# Recognition of a colicin D immunity protein domain by a helical minibinder

Target, a colicin D immunity protein domain-containing protein from Bacteroidota: MVSNNIMLLDKIHLQKYIYLLGLFVSNQIDISSFEDLFLKIRREDNYWLSGLFNNKIGKVLDSLFLDVDEYTPDCLFDPNNKFTINETELKKRASESLNTLKKII

Starting binder, 73 residues: HNAIEEAIRINELKEEARRLMKRLKDKFAENGPSPEQERRLARLRERLRELFLNPSSPERVEAYIREVEELLQ

The site on the target combined an acidic helical face (D62, D67, D69 and E70) with the hydrophobic side chains of F65 and L66. Target R42, S50 and L52 lay toward one end, and a loop carrying F83 toward the other.

From the binder's first helix, I4 and I8 rested on target L52 and S50, E15 paired with target R42, and R18 and K22 formed salt bridges to target D69. From its second helix, L41 and A42 met target F83, R45 and R49 engaged the acidic face, and F52 and L53 covered the stretch from target K59 to L66.

Nothing was tested at the bench: all structures and all changes in binding were computed predictions. In each round, a script mutated the best design so far, called the parent.

## The second helix

In round 1, introducing L41F/F52Q gave a predicted affinity that was severely compromised. In the parent, binder L41 lay against target F83, and binder F52 against target D62, F65 and L66. The variant could not be placed reliably on the target, so its contacts were unknown. Trading an aromatic ring for a polar amide beside hydrophobic residues was a plausible cause, but the two mutations could not be judged separately.

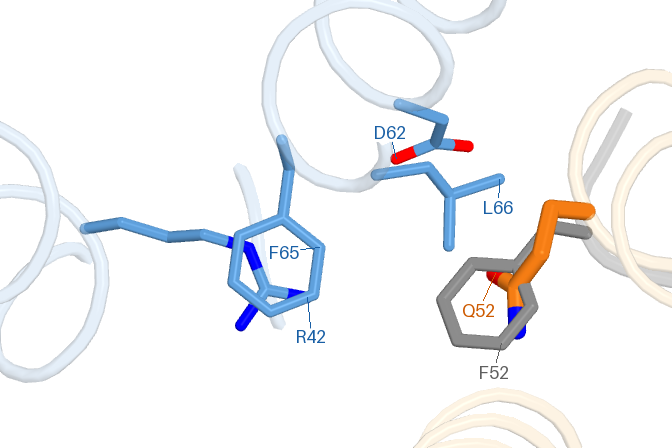
F52Q with target R42, D62, F65 and L66, showing the old side chain in gray, the new one in orange and target residues in blue. In every panel, a dashed line is a polar contact in that particular model; the description keeps to bonds found in a majority of the models.

For R45K, in round 2, the computation gave much weaker binding. Binder R45 had leaned on target E70 and formed a salt bridge with it, despite the nearby positive charge of target R93. Lysine kept the bridge but packed against target F83 instead. Charge alone was apparently insufficient, and the broad, flat guanidinium group of arginine may have fitted E70 better.

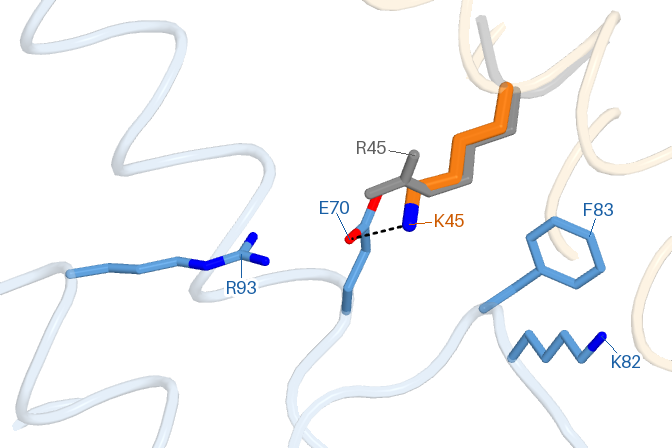
R45K with target E70, K82, F83 and R93.

The F52L variant of round 3 was predicted to be a greatly impaired binder. No dependable pose emerged to show whether leucine still reached target D62, F65 and L66. Since leucine is also hydrophobic, the result suggested that this patch needed the size or flat face of a ring.

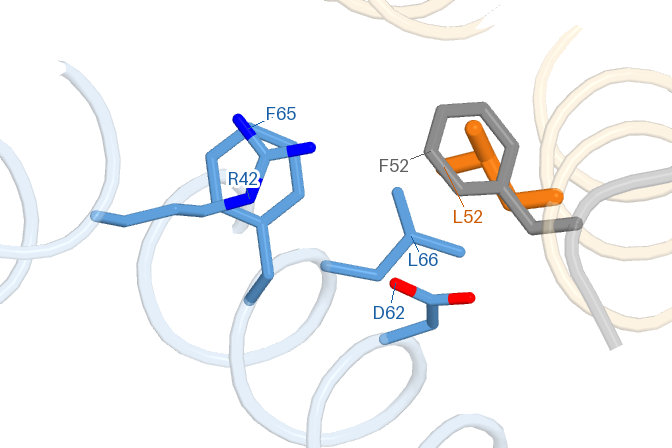
F52L with target R42, D62, F65 and L66.

L41Y, introduced in round 4, sharply lowered the modelled affinity. Tyrosine contacted target F83, as leucine had. Binder R45 gained a salt bridge to target D69 and moved clear of target R93, while binder K22 lost its hydrogen bond to the D69 backbone. The larger side chain may have disturbed its neighbours, although these mixed changes did not clearly explain so large a loss.

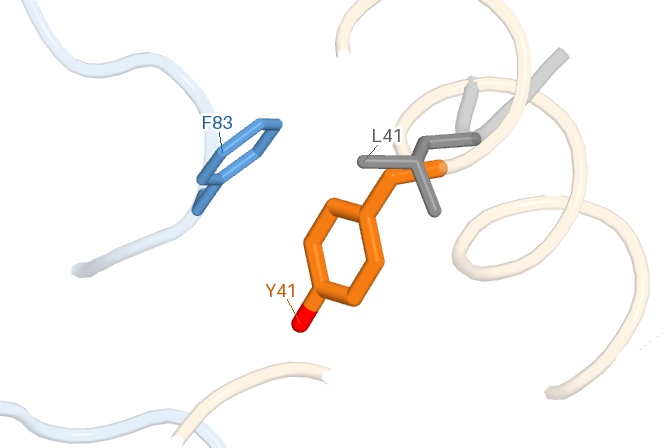
L41Y with target F83.

## The margins of the site

Weaker binding was computed in round 5 for I4H/N11Q, near the start of the first helix. Binder I4 had rested on target L52, whereas histidine only grazed target S50 and L52. Binder N11 had scarcely reached target R42 and L49, and the longer glutamine settled against L49. The new contact perhaps failed to repay the lost hydrophobic one, but neither mutation was tried alone.

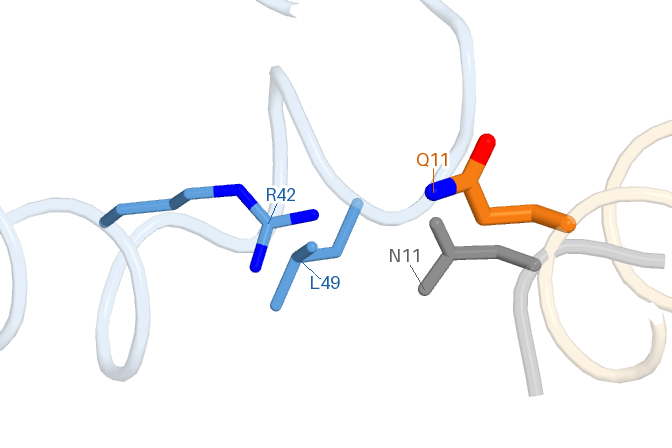
N11Q with target R42 and L49.

Round 6 produced the E38Q variant, predicted to be a much poorer binder. Binder E38, in the second helix, had only brushed target F83, and glutamine made no lasting contact with the target. The mutation removed a negative charge with little change in shape, and the contacts did not account for its effect.

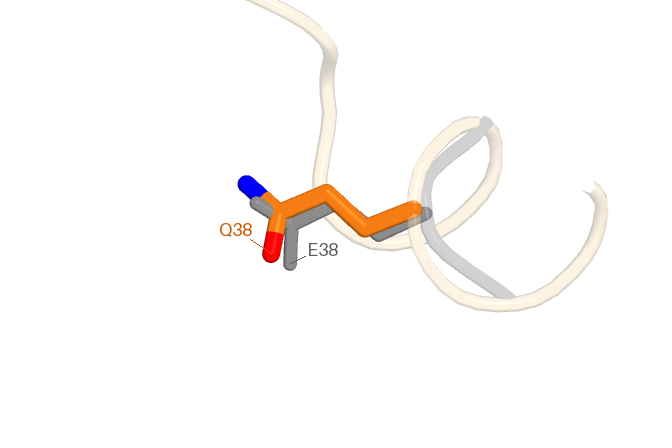
E38Q, with the old binder laid onto the new pose and no target residue close enough to be drawn.

## The acidic face and its flanks

With R18K in round 7, the expected affinity fell steeply. Like arginine, lysine lay against target F65 and D69 and formed a salt bridge with D69. Elsewhere, binder A7 gained contact with target S50, but binder K22 lost its hydrogen bond to the D69 backbone and binder L53 left target K59. The change of charged group may have subtly altered how the whole binder sat.

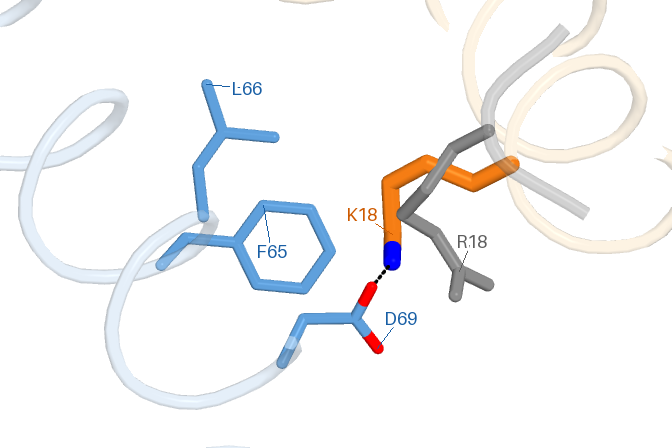
R18K with target F65, L66 and D69.

The computation for R45M/L53E in round 8 gave far weaker binding. Methionine could not supply the salt bridge from binder R45 to target E70, and glutamate put a charge where binder L53 had met target K59, D62 and S63. The modelled complex was too uncertain to reveal new contacts, and the loss could not be assigned to either mutation.

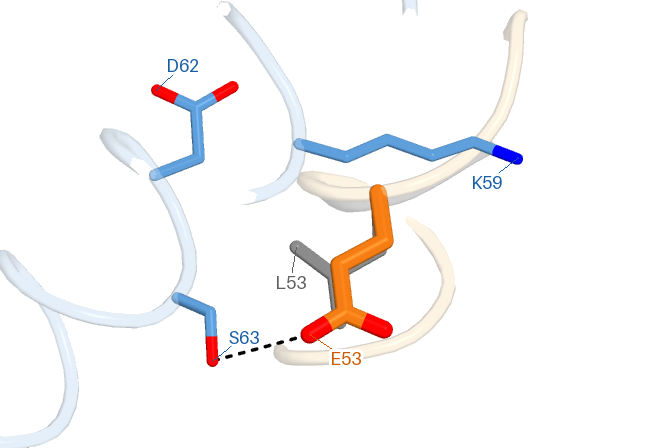
L53E with target K59, D62 and S63.

For the L41R variant in round 9, the predicted verdict was a badly impaired binder. Arginine gave up leucine's contact with target F83 and formed a salt bridge with target E70. Binder R49 lost its own bridge to E70, binder R45 gained one to target D69 while leaving target R93, and binder L53 lost contact with target K59. The added cation seemed to compete for an acid that already had partners, at the cost of hydrophobic packing.

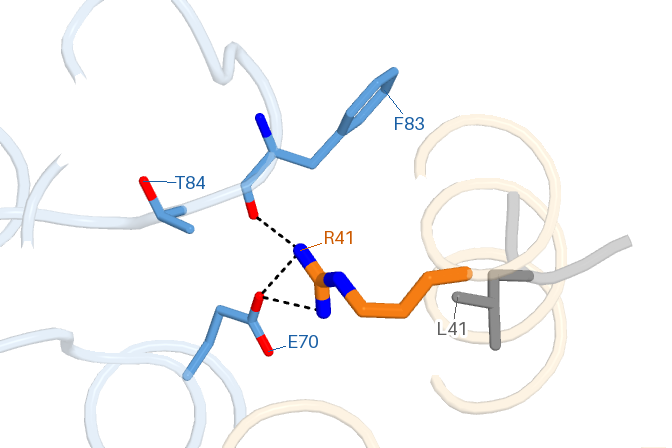
L41R with target E70, F83 and T84.

Placing R45W in the binder in round 10 greatly reduced the predicted affinity. Tryptophan had no charge with which to replace the salt bridge to target E70, and no trustworthy pose was found. Together with R45K, this suggested that the position depended on both the charge and the shape of arginine.

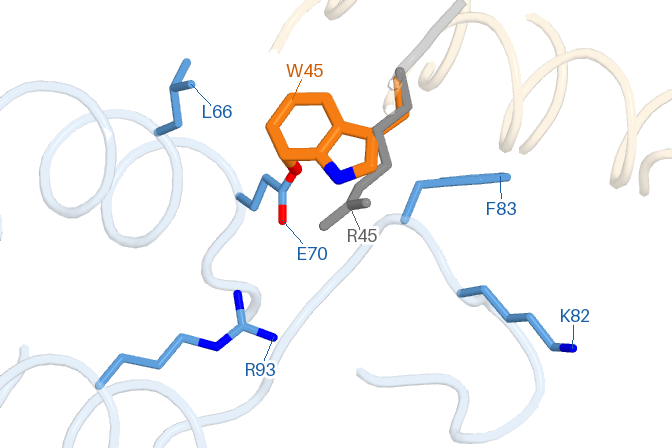
R45W with target L66, E70, K82, F83 and R93.

In round 11, K22M/K25R was computed to bind much more weakly. Binder K22 had held target D69 through a salt bridge and a hydrogen bond to its backbone, whereas methionine merely lay against it. Binder K25 had been at the limit of contact with target E70 and F83, and arginine there took over the hydrogen bond to the D69 backbone. The unreplaced salt bridge was a likely cost, though the pairing left this unproven.

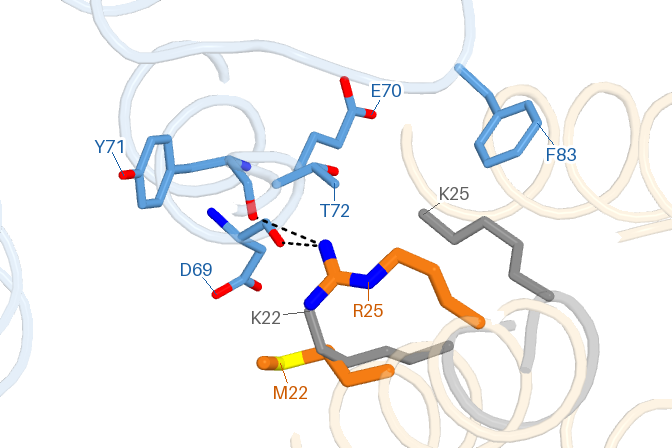
K22M and K25R with target D69, E70, Y71, T72 and F83.

The K25Y variant of round 12 was modelled as a far poorer binder. In place of lysine's glancing approach to target E70 and F83, tyrosine reached target F77, and binder K22 lost its hydrogen bond to the backbone of target D69. Accommodating the ring may have displaced this part of the first helix.

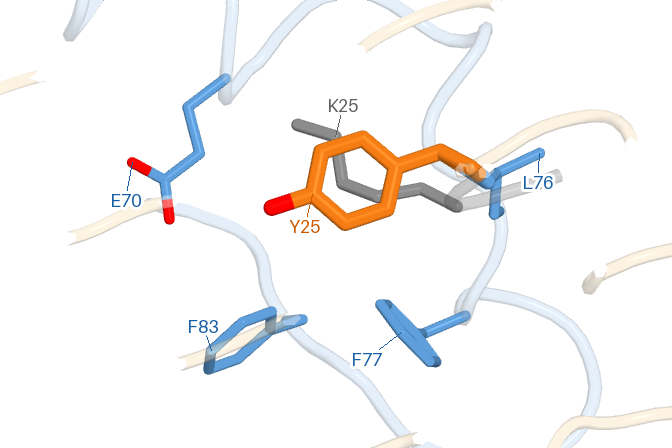
K25Y with target E70, L76, F77 and F83.

Introduced together in round 13, F52Y/L53E improved the predicted affinity, and the variant became the parent. Binder Y52 preserved the ring's contacts with target D62, F65 and L66. Binder E53 stayed against target K59 and S63, no longer contacted D62, and added a hydrogen bond to S63. A carboxylate suits a serine hydroxyl and a neighbouring lysine, although no salt bridge to K59 was seen.

Neither mutation could be credited alone. L53E had also appeared in round 8, so its two partners, R45M and F52Y, gave opposite outcomes with it. The failure of a pair had evidently not ruled out each of its members.

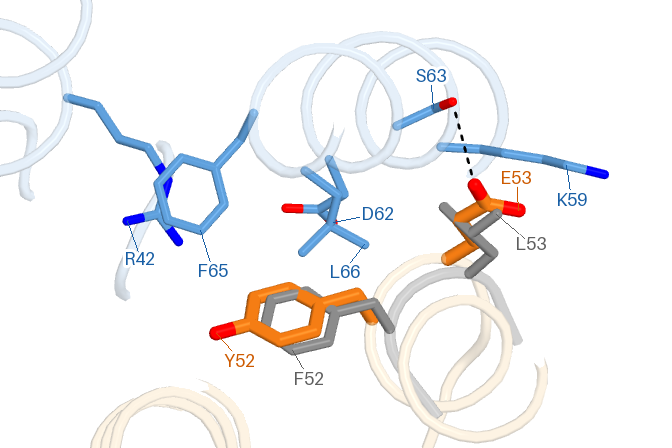
F52Y and L53E with target R42, K59, D62, S63, F65 and L66.

## The F83 loop and the hydrophobic centre

Tighter binding was computed for K25I in round 14, and the mutation joined F52Y/L53E in the parent. Binder K25 had by then come to rest on target F83, and isoleucine contacted both F83 and N81. Binder A29 and P33 closed onto target N80, with A29 making a backbone hydrogen bond to it, and binder R45 was no longer near the like charge of target R93. A compact, branched hydrophobic side chain probably let the end of the helix nestle against the loop in a way that the longer lysine and tyrosine had not.

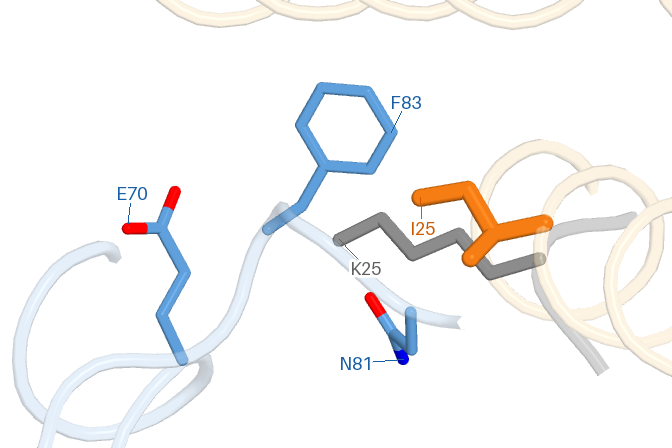
K25I with target E70, N81 and F83.

Round 15 gave the Y52N variant, predicted to be a severely impaired binder. The ring that had covered target D62, F65 and L66 was gone, and the binder found no well-defined position on the target. Asparagine is polar, like the tyrosine hydroxyl, but offers little surface for packing. The result agreed with the glutamine and leucine variants in pointing to a need for an aromatic ring.

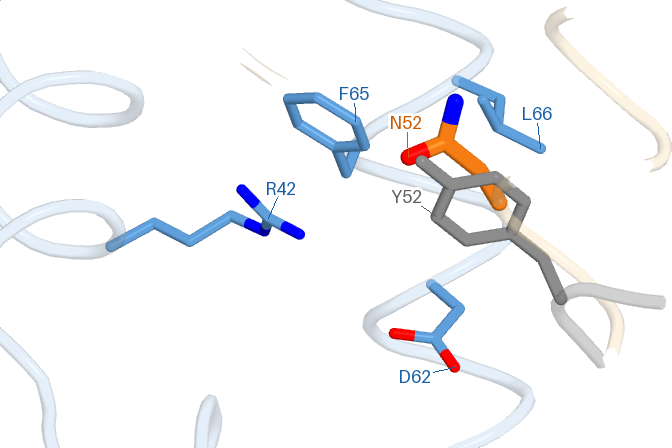
Y52N with target R42, D62, F65 and L66.

R18L/A42L, introduced in round 16, left the modelled affinity much lower. Binder L18 kept contact with target F65 but lost arginine's packing and salt bridge with target D69. Binder L42 reached target K82 as well as F83, and binder E38 gained a salt bridge to K82. Along the first helix, however, K22 lost its packing against target D69, I25 its contact with target N81, and A29 its hydrogen bond to target N80. Loosening that helix appeared to outweigh the gains on the other, though the share of each mutation was unresolved.

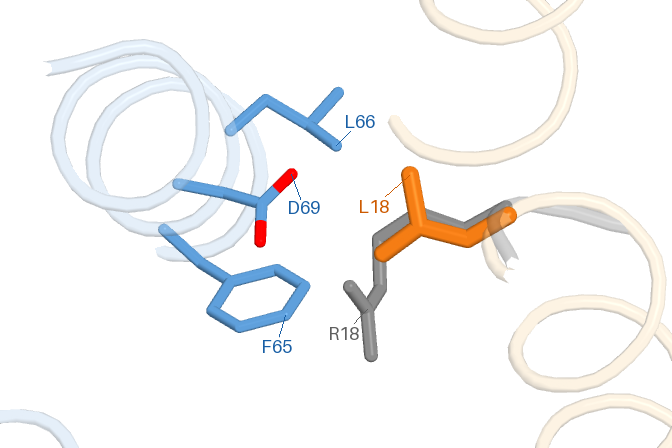
R18L with target F65, L66 and D69.

For G32N in round 17, computed binding was essentially unaltered, and the parent was retained. At this position in a binder loop, glycine and asparagine both only skimmed target N80, so the added side chain presumably had little to engage.

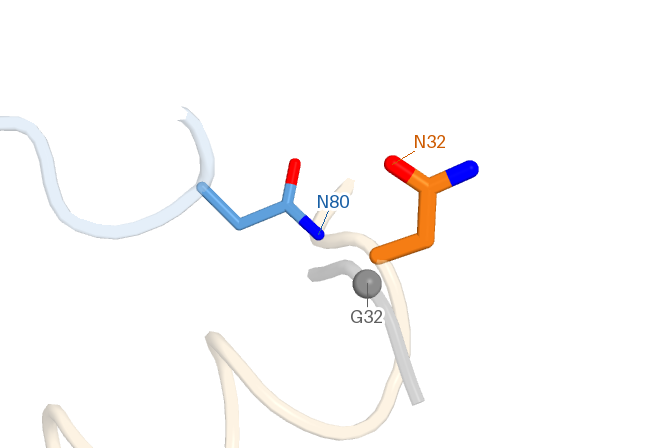
G32N with target N80.

## The interface as a whole

The best design carried K25I/F52Y/L53E and was predicted to bind far better than the starting binder, with a confidently modelled interface.

Its sequence: HNAIEEAIRINELKEEARRLMKRLIDKFAENGPSPEQERRLARLRERLRELYENPSSPERVEAYIREVEELLQ

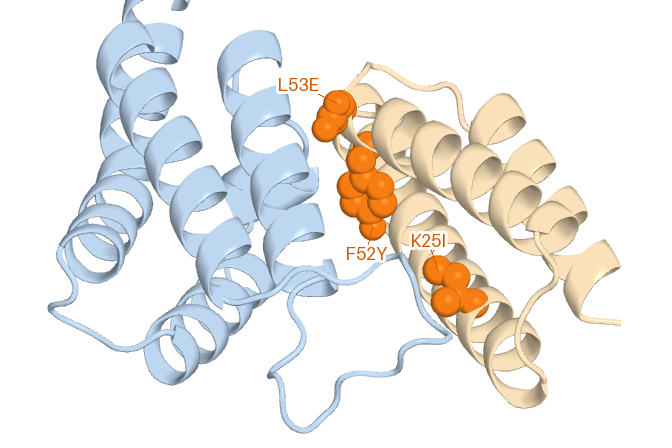
The whole final complex, with the target in pale blue, the binder in pale orange and the side chains changed by K25I/F52Y/L53E as orange spheres.

The predictions favored an aromatic ring, phenylalanine or tyrosine, at binder position 52 over target D62, F65 and L66. Around it they favored a particular arrangement of binder cations: R18 and K22 against target D69, R45 against target E70, and R49 against target D67 and E70. Lysine did not substitute for arginine at 18 or 45. Binder R49 and E15, the partner of target R42, were never varied, so their importance rested on contacts alone.

At the edges, the predictions favored aliphatic side chains against the target's F83 loop, namely isoleucine at binder position 25 and leucine at 41. Glutamate at 53, hydrogen-bonded to target S63, was favored in company with Y52. They disfavored removing the ring at 52, placing tyrosine at 25 or 41, adding a competing cation at 41 and, for unclear reasons, replacing binder E38 with glutamine. Paired mutations also argued, less directly, against giving up the binder's hydrophobic I4 or either salt bridge to target D69.